Interviewer: The target is tRNA(His) guanylyltransferase, with this sequence: MANSKYEYVRNFEKHDKLLPNTWIVIRLDGNGFHKFSNKHNFEKPNDIRALNLMNDAATSVFLKFPDIILAYGNSDEYSFVFRKTTQLYDRRESKLITSIVSFFTSNYVFLWPNYFFDTVLRYPPSFDARIILYPSTQNLRDYLSWRQVDCHINNLYNTTFWALVQKGKLSTTDAEKMLIVSF

The starting minibinder is: MEIIEVSELVETKKGVFKLRVLYSGKYDKKDIEKVAEKYKEKLEKVEDEEDDDDYIDYLIDSAFEAGESDDDDLPAVVLQYGNQQVIARVLVEK

Folding the sequences together gives this model.
């Protein structure tokens, strides 16, 4: 095996191996999806085309990566949970994050015409991703409960808000004011 | 959104996967119970008097158990509930 005088530059690569025997969670969030959804005229409070597209993209990720054992999503968010024993990409954080978010985002764009067949993408969407390590199954359960509660609260607020605007004929400013007083 | 769809991930050819829909329809407590009963023997069930959302939590718990397994060939269940989706791998008896 020949070594070049340039191979030493590999020593500058960061060591980003994740702690073993922990639950790896990768959460994706849509970047600026409030503006993205408005630009593409998503139905309010929920657009079923948008939900189905997010779910289809997430299913594509789930199918490609057998080490993912659970995916949970709502709105413009998805969490992917890896088996605790995963050795995918040698547990390197950068490889895990970039592989999941790039495959999700490319599928979102690729599948867009299947759900928005009469609306052209006005600009490319993007998602960010974070990785979270949970040392216990209870920590992971509490994480999922936290996301479910957050989804419920946001859905209740948005459904009430848009009912006030759409049926109550309030301005968005007046609807916000009414909900602040009520909650 | 009140649509629920439960699907099973199956391999139709080597390396080719698809979702086999087990149930698709409006959310209903009875429909969740039908799905849970079909997979009752495959899912370790905790005895409880809790409400219907517990079947979703039970499925998530089964995925955590599967996640401690080294088995690469586990089936998956897809559950849509309101505006949420859960995809979970489950342990099955071979």
């Amino acid at each position: 095996m020949a070594n070049s005088k340039y191979e030493y530059v590999r020593n500058f690569e960061k060591h980003d191996k994740l702690l073993p025997n922990t639950w790896i969670v990768i959460r994706l969030d849509g970047n600026g999806f409030h503006k993205f959804s408005n630009k593409h005229n998503f139905e309010k409070p929920n657009d079923i085309r948008a939900l189905n597209l997010m779910n289809d993209a997430a299913t594509s990720v789930f199918l490609k990566f057998p080490d993912i054992i659970l995916a949970y999503g709502n709105s413009d968010e998805y969490s992917f949970v890896f088996r605790k024993t995963t050795q995918l990409y040698d547990r390197r954080e950068s490889k895990l994050i970039t592989s999941i978010v790039s495959f999700f985002t490319s599928n979102y764009v690729f599948l867009w015409p299947n759900y928005f067949f009469d609306t052209v993408l006005r600009y490319p969407p993007s998602f960010d991703a974070r990785i979270i390590l949970y040392p216990s199954t209870q920590n992971l359960r509490d994480y999922l409960s936290w996301r479910q509660v957050d989804c419920h609260i946001n859905n209740l607020y948005n459904t009430t808000f848009w009912a006030l605007v759409q049926k109550g004929k309030l301005s968005t400013t007046d609807a916000e004011k009414m909900l602040i007083v009520s909650f | 959104m009140e649509i629920i769809e439960v699907s099973e991930l199956v391999e139709t050819k080597k390396g080719v996967f698809k979702l086999r829909v087990l149930y698709s329809g409006k959310y209903d407590k009875k429909d969740i119970e039908k799905v849970a009963e079909k997979y009752k023997e495959k899912l370790e069930k905790v005895e409880d008097e809790e409400d219907d959302d517990d079947y979703i939590d039970y499925l998530i718990d089964s995925a955590f158990e599967a996640g401690e397994s080294d088995d690469d060939d586990l089936p998956a269940v897809v559950l849509q509930y309101g505006n949420q989706q859960v995809i979970a791998r489950v342990l099955v008896e071979k």

Where do they meet?

Designer: Every structure and outcome here is a computed prediction about the interface, not a measurement. The binder's fourth strand pairs with the target backbone at Ile69, Ala71 and Gly73, placing binder Ile87 and Arg89 against target Phe62. From the binder's second helix, Phe64 rests among target Thr137, Leu140, Arg141 and Leu144, while binder Asp61 forms a salt bridge with that arginine.

Interviewer: Taking that binder as the working design, does p.Phe64Leu + p.Arg89Ile enhance binding?

Designer: No, predicted binding falls sharply, and no reliable pose emerges. Leucine offers the target's Leu140 patch less surface, and isoleucine cannot reproduce the arginine side chain's hydrogen bonds to the backbone of target Phe62, Pro66 and Ile68. Either loss could matter.

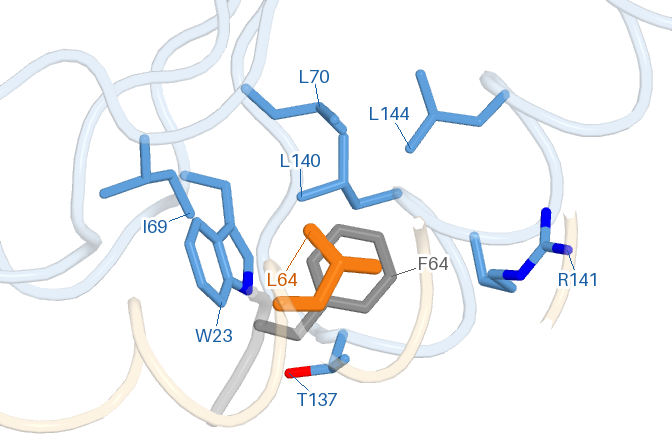
Binder p.Phe64Leu, with the old side chain gray, the new one orange, and target residues including Leu140 and Leu144 blue. Throughout, dashed lines are the polar contacts of just the one model drawn; some don't hold up in repeat predictions, and the text doesn't count them.

Interviewer: Is p.Gly67Pro + p.Ile87Val beneficial, detrimental or neutral?

Designer: Strongly detrimental in the prediction, with the binder's placement uncertain. Binder Gly67 originally makes a backbone hydrogen bond with target Lys84, and proline may distort its helix. Valine shortens the side chain covering target Thr59, Phe62 and Ala71.

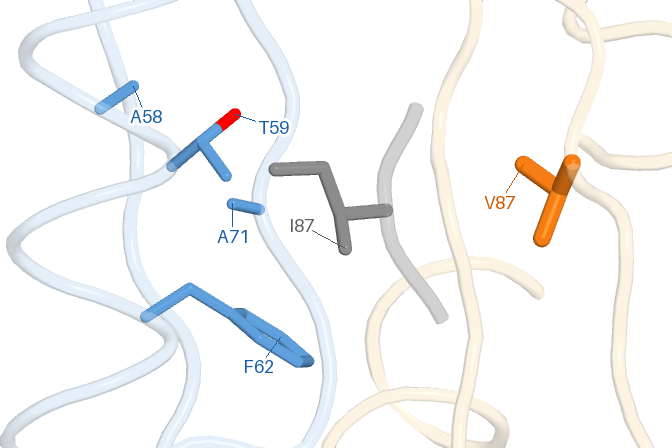
Binder p.Ile87Val, laid onto the earlier pose beside target Thr59, Phe62 and Ala71.

Interviewer: Would p.Phe64Leu + p.Gly67Phe be preferred over the working design?

Designer: No, the working design is expected to bind better. Binder Leu64 no longer reaches target Leu144. The new Phe67 lies against target Ile69 and Arg83, but the bond to target Lys84 disappears, as does binder Ser69's bond to Arg83. The added contacts apparently cannot compensate.

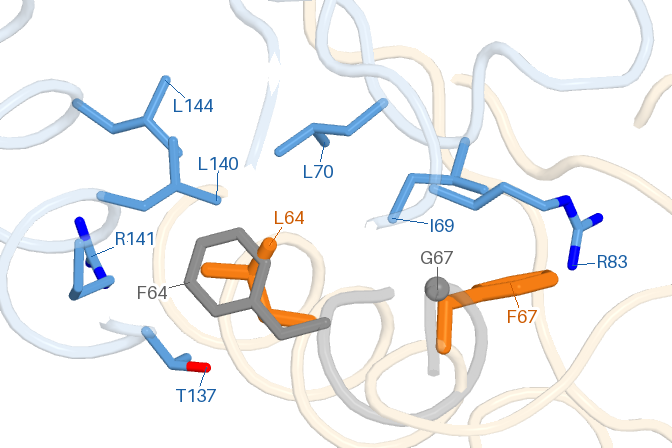
Binder p.Phe64Leu + p.Gly67Phe with target Ile69, Arg83, Leu140 and Leu144.

Interviewer: Does p.Ala63Ile + p.Gln80His improve binding?

Designer: No, it reduces modelled binding. Binder Ala63 sits against target Leu70, whereas the larger isoleucine only grazes it, in a different pose. Binder position 80 trades a marginal contact with target Asn55 for one with Leu156. Crowding beneath the helix is one possible cause.

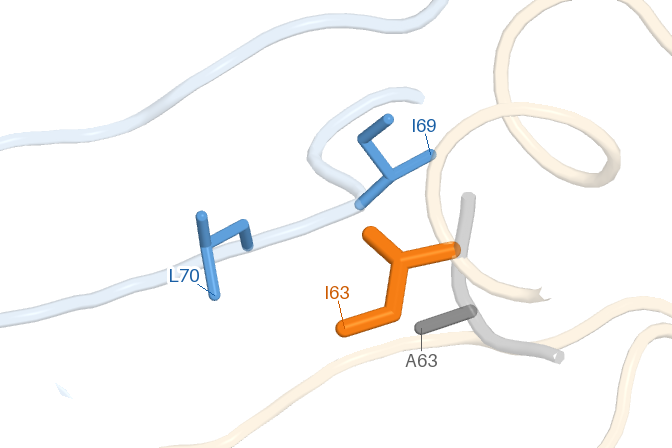
Binder p.Ala63Ile near target Ile69 and Leu70, with the old binder laid onto the new pose.

Interviewer: Which label fits p.Asp61Glu + p.Asp71Glu + p.Ile87Phe?

Designer: Neutral, as computed, so the working design stays. The glutamates preserve the salt bridge to target Arg141 and the backbone bond to target Arg83. Binder Phe87 keeps the strand pairing and also reaches target Ala58 and Tyr78, suggesting room for a ring there, without evident net benefit.

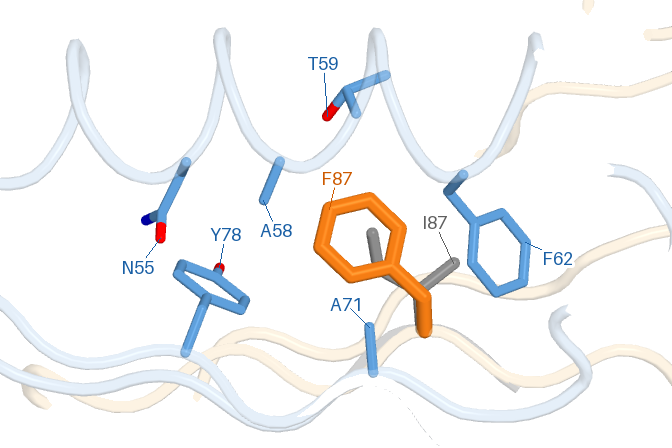
Binder p.Ile87Phe among target Ala58, Thr59, Phe62, Ala71 and Tyr78.

Interviewer: Would p.Glu68Met + p.Arg89Tyr engage the target better?

Designer: No, predictions favor the working design by far, and the variant has no dependable pose. Binder Glu68 only brushes the target, while Arg89 is bonded into the target loop around Pro66. Tyrosine cannot match that spread of hydrogen-bond donors, making it the likelier cause, though unproven.

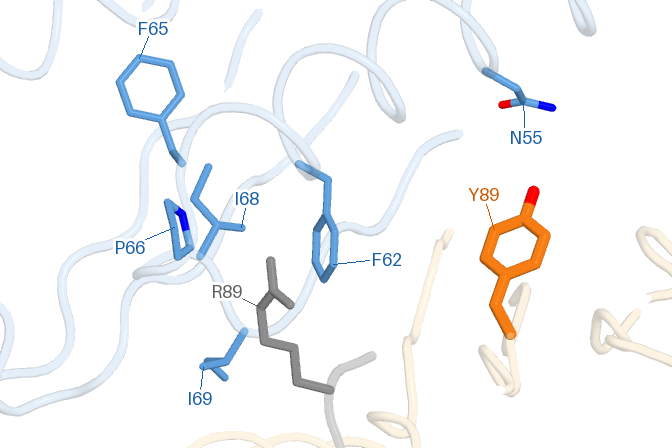
Binder p.Arg89Tyr, laid onto the earlier pose beside target Phe62, Pro66 and Ile68.

Interviewer: Does p.Ala63Glu + p.Ala76Val strengthen binding?

Designer: No, predicted binding weakens, and the pose is uncertain. These binder alanines lie against target Leu70 and Phe62, respectively. A charge beside leucine or extra bulk beside phenylalanine could spoil a close fit.

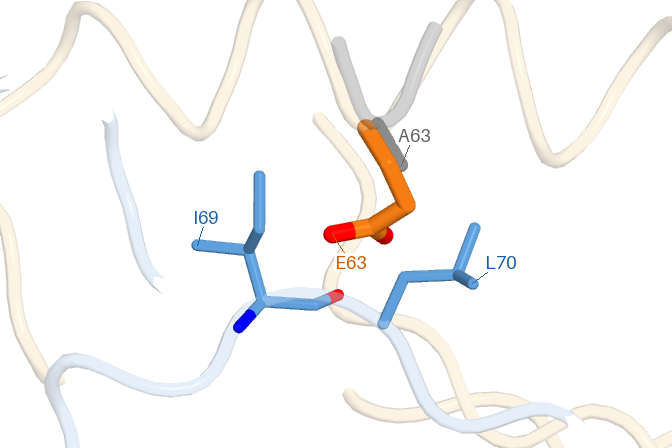
Binder p.Ala63Glu with target Ile69 and Leu70.

Interviewer: How would you classify p.Ala63Val + p.Arg89Lys?

Designer: Detrimental, by prediction. Valine retains contact with target Leu70. Lysine keeps the bond to target Pro66 but loses those to Phe62 and Ile68, and sits near the like-charged target Arg83 as the pose shifts. Positive charge alone may therefore be insufficient at binder position 89, although valine could contribute too.

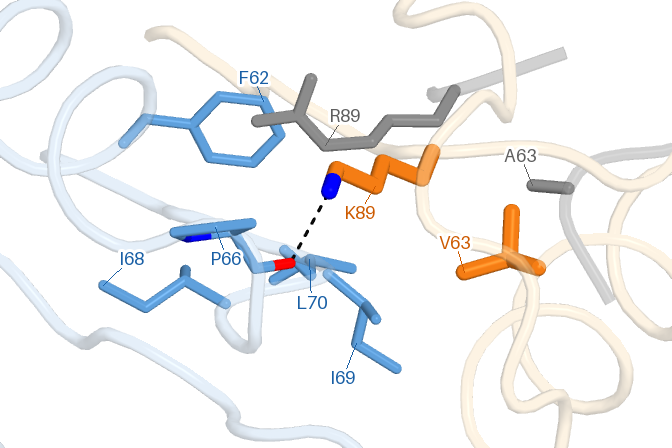
Binder p.Ala63Val + p.Arg89Lys near target Phe62, Pro66 and Leu70, with the old binder laid onto the new pose.

Interviewer: Would p.Ala36Ser + p.Leu79Met be preferred?

Designer: Yes, it is predicted to bind better and becomes the working design. Neither position, in the first helix and third strand respectively, steadily touches the target before or after. Elsewhere, binder Asp57 gains a hydrogen bond to target Gln148, and binder Gln85 to the backbone of target Asn55. The effect may be an indirect adjustment of the fold.

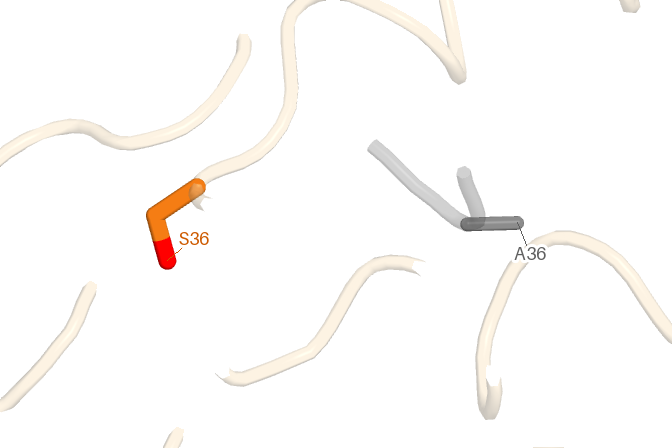
Binder p.Ala36Ser, with the old binder laid onto the new pose and no target residue close enough to draw.

Interviewer: Does adding p.Asp53His + p.Ile60Val enhance binding?

Designer: No, computed binding is essentially unaltered. On the binder's second helix, histidine trades a hydrogen bond with target His152 for one with Gln148. Valine keeps target Leu70 and Leu144 but loses Arg141. Binder Phe64 also exchanges target Leu144 for Trp23, so gains and losses may cancel.

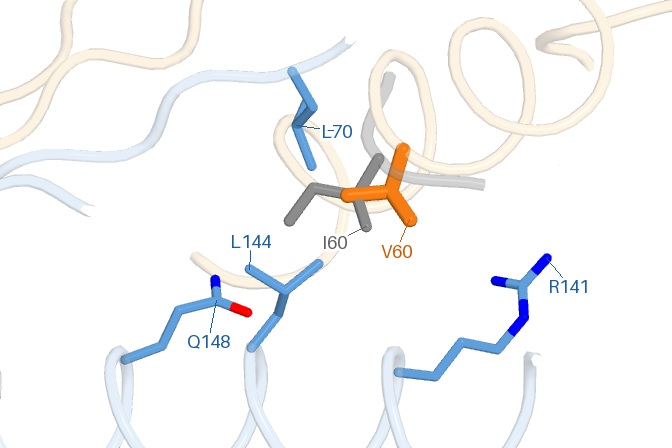
Binder p.Ile60Val with target Leu70, Arg141, Leu144 and Gln148.

Interviewer: Is p.Glu33Leu + p.Glu41Lys beneficial, detrimental or neutral?

Designer: Strongly beneficial in the prediction, and both substitutions join the working design. These first-helix positions have no lasting target contact in either form, and the bond from binder Asp57 to target Gln148 actually disappears. The contacts do not explain the gain; helix stability or reduced negative charge might.

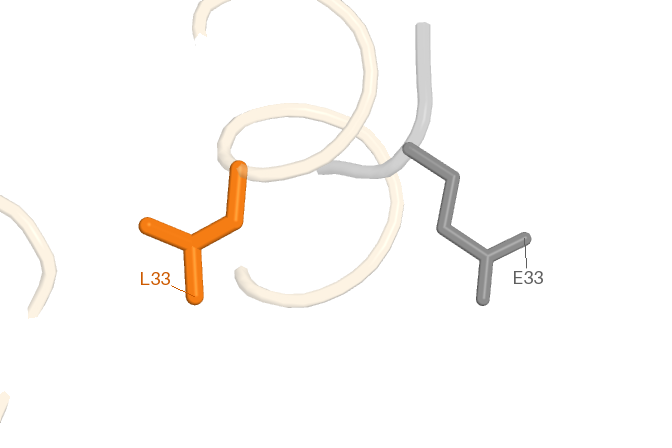
Binder p.Glu33Leu, with the old binder laid onto the new pose and no target residue within drawing range.

Interviewer: Would p.Ala66Glu + p.Val86Tyr be the better choice?

Designer: No, the working design is expected to bind far better. Binder Glu66 turns a glancing contact with target Arg83 into a salt bridge. Binder Tyr86 retains valine's contact with target Tyr72 and adds a hydrogen bond to Gln148. These favorable-looking contacts leave the decline unexplained.

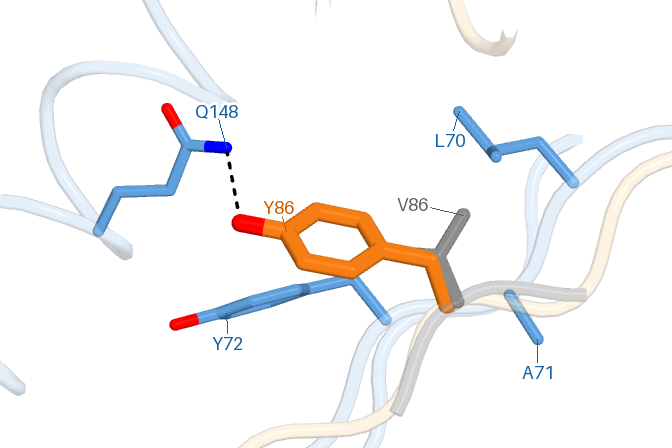
Binder p.Val86Tyr with target Leu70, Ala71, Tyr72 and Gln148.

Interviewer: Does p.Phe17Ile + p.Gln85Asn improve binding?

Designer: No, it greatly reduces predicted binding. Isoleucine, on the binder's second strand, still meets target Leu63. Asparagine keeps the bonds to target Gly73 and Tyr78 but loses those to Thr59 and the Asn55 backbone. Its shorter reach may matter, as may the missing ring at binder position 17.

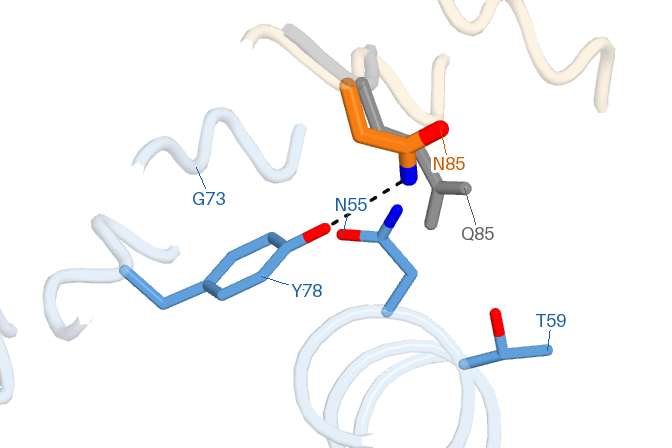
Binder p.Gln85Asn with target Asn55, Thr59, Gly73 and Tyr78.

Interviewer: What label goes to p.Phe64Tyr + p.Asp71Pro?

Designer: Severely detrimental as modelled, with no trustworthy pose. Tyrosine would bring a hydroxyl into the largely nonpolar patch around target Leu140. Proline restricts the binder loop whose backbone bonds to target Arg83. Either could disturb docking.

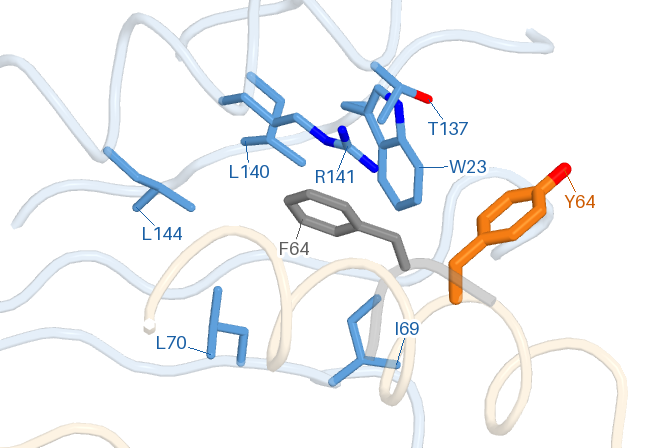
Binder p.Phe64Tyr with target Trp23, Thr137, Leu140 and Leu144.

Interviewer: Would p.Gly67Tyr + p.Asn83Gln be preferred?

Designer: No, the working design binds far better in the prediction. Tyrosine reaches target Trp23, Ile69 and Arg83, but glycine's bond to target Lys84 goes, along with the neighboring binder loop's bonds to Arg83. Binder Gln83 keeps hydrogen bonds to target Asn46 and Asn155 but loses backbone pairing with Ser75. Side-chain packing seems a poor trade for these backbone bonds.

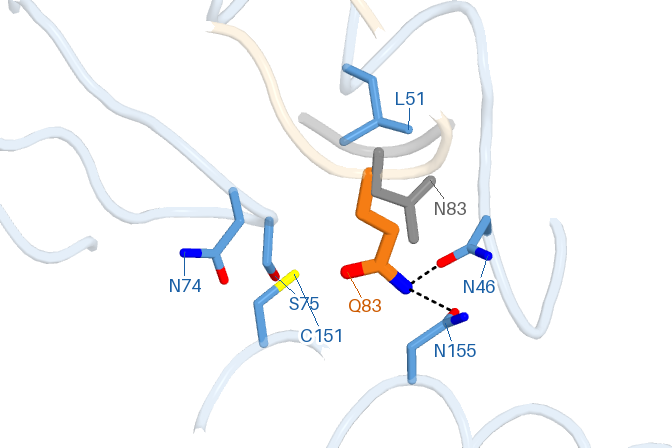
Binder p.Asn83Gln with target Asn46, Leu51, Ser75 and Asn155.

Interviewer: Does p.Ala63Phe + p.Ser69Asp + p.Gln84Asp enhance binding?

Designer: No, computed binding drops steeply, and the binder cannot be placed reliably. Phenylalanine may crowd target Ile69 and Leu70, where alanine fits. The aspartates add charge where binder Ser69 bonds to target Arg83 and binder Gln84 lies along and bonds to target Tyr72. Their separate effects are unknown.

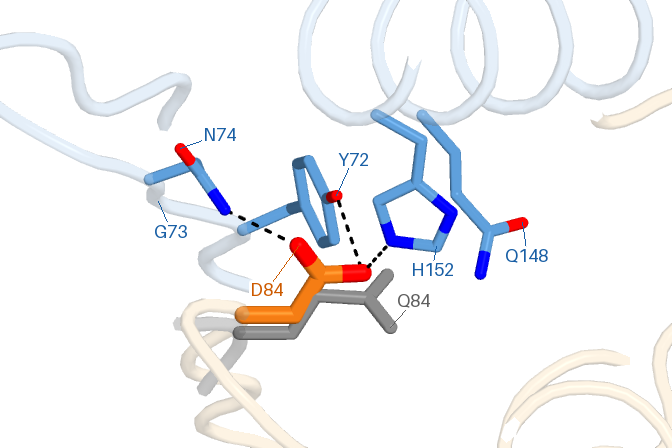
Binder p.Gln84Asp with target Tyr72, Gln148 and His152.

Interviewer: How would you label p.Ile4Leu + p.Glu47Lys + p.Asp52Leu?

Designer: Beneficial, as predicted, and all three enter the working design. They lie in the first strand, a loop and the second helix, without persistent target contact before or after. Binder Ile3 and Leu22 replace Phe17 against target Leu63, and binder Phe64 exchanges target Leu144 for Trp23. This suggests indirect repacking, with no single substitution clearly responsible.

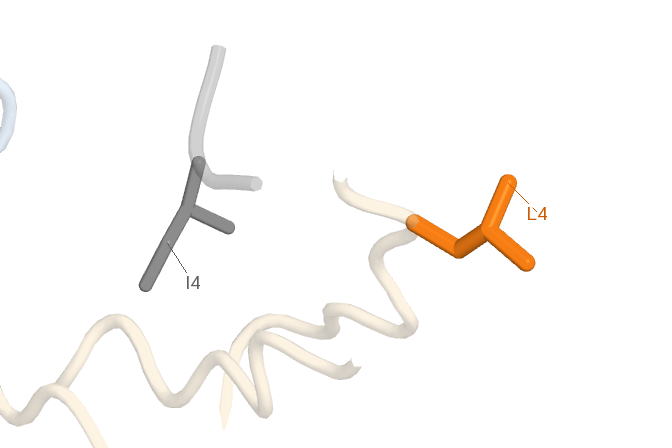
Binder p.Ile4Leu, with the old binder laid onto the new pose and no target residue near enough to show.

Interviewer: Would p.Gln85Thr + p.Ile87Val be preferred over that design?

Designer: No, neither design is expected to bind better, so the pair is not kept. Threonine hydrogen-bonds to target Asn55 instead of Thr59 and Tyr78, and valine loses target Thr59 while retaining Phe62 and Ala71. Both suit strands, and the backbone pairing survives, which may explain the tolerance. It also hints that proline is the greater problem in the earlier step containing p.Ile87Val.

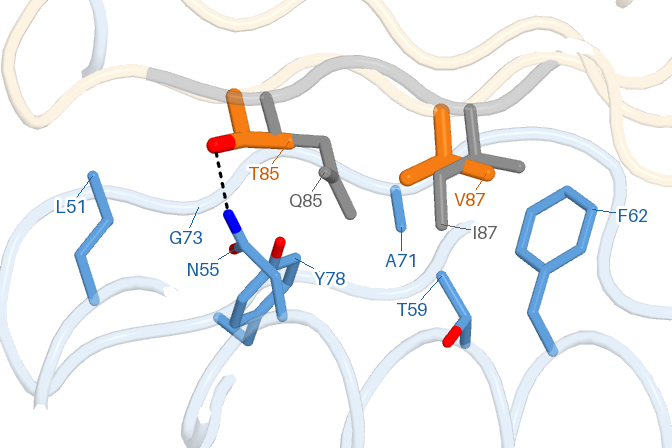
Binder p.Gln85Thr + p.Ile87Val with target Asn55, Thr59, Phe62, Ala71 and Gly73.

Interviewer: Which design is best overall?

Designer: The one carrying p.Ile4Leu + p.Glu33Leu + p.Ala36Ser + p.Glu41Lys + p.Glu47Lys + p.Asp52Leu + p.Leu79Met. It is predicted to bind far better than the start, with a confidently modelled interface. Its sequence is: MEILEVSELVETKKGVFKLRVLYSGKYDKKDILKVSEKYKKKLEKVKDEEDLDDYIDYLIDSAFEAGESDDDDLPAVVMQYGNQQVIARVLVEK

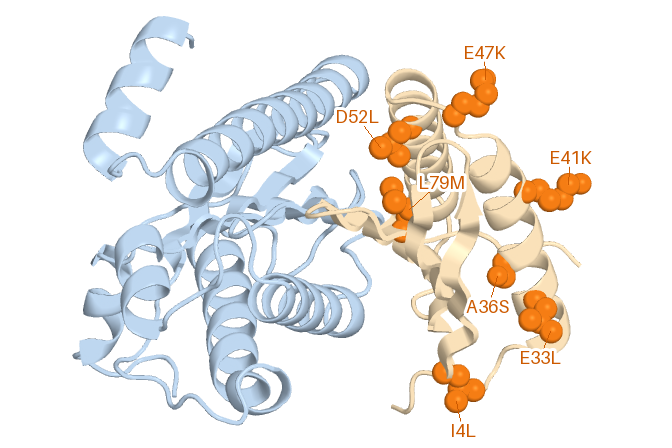
The whole final complex, with the target pale blue, the binder pale orange, and side chains that differ from the start as orange spheres.

Interviewer: What does this target want from a binder?

Designer: The predictions favor a strand paired with the target backbone from Ile69 to Ser75. Along that binder segment, they favor keeping Asn83, Gln84 and Val86, with Arg89 donating hydrogen bonds to the target's Pro66 loop. Binder position 85 accepts polar glutamine or threonine, and position 87 accepts nonpolar isoleucine, valine or phenylalanine in some combinations.

On the binder's second helix, they favor an aliphatic side chain at 60, an acid at 61 facing target Arg141, and phenylalanine at 64 against target Leu140. Binder Ala63 and Gly67 appear best left small. Every variant replacing binder Ala63, Phe64, Gly67 or Arg89 fares worse, so those substitutions look best avoided, although each comes with other changes.

The predicted gains all come from positions without steady target contact, several of which shed acidic side chains. That favors preserving the strand pairing and the close fit of the helix while refining the scaffold behind them.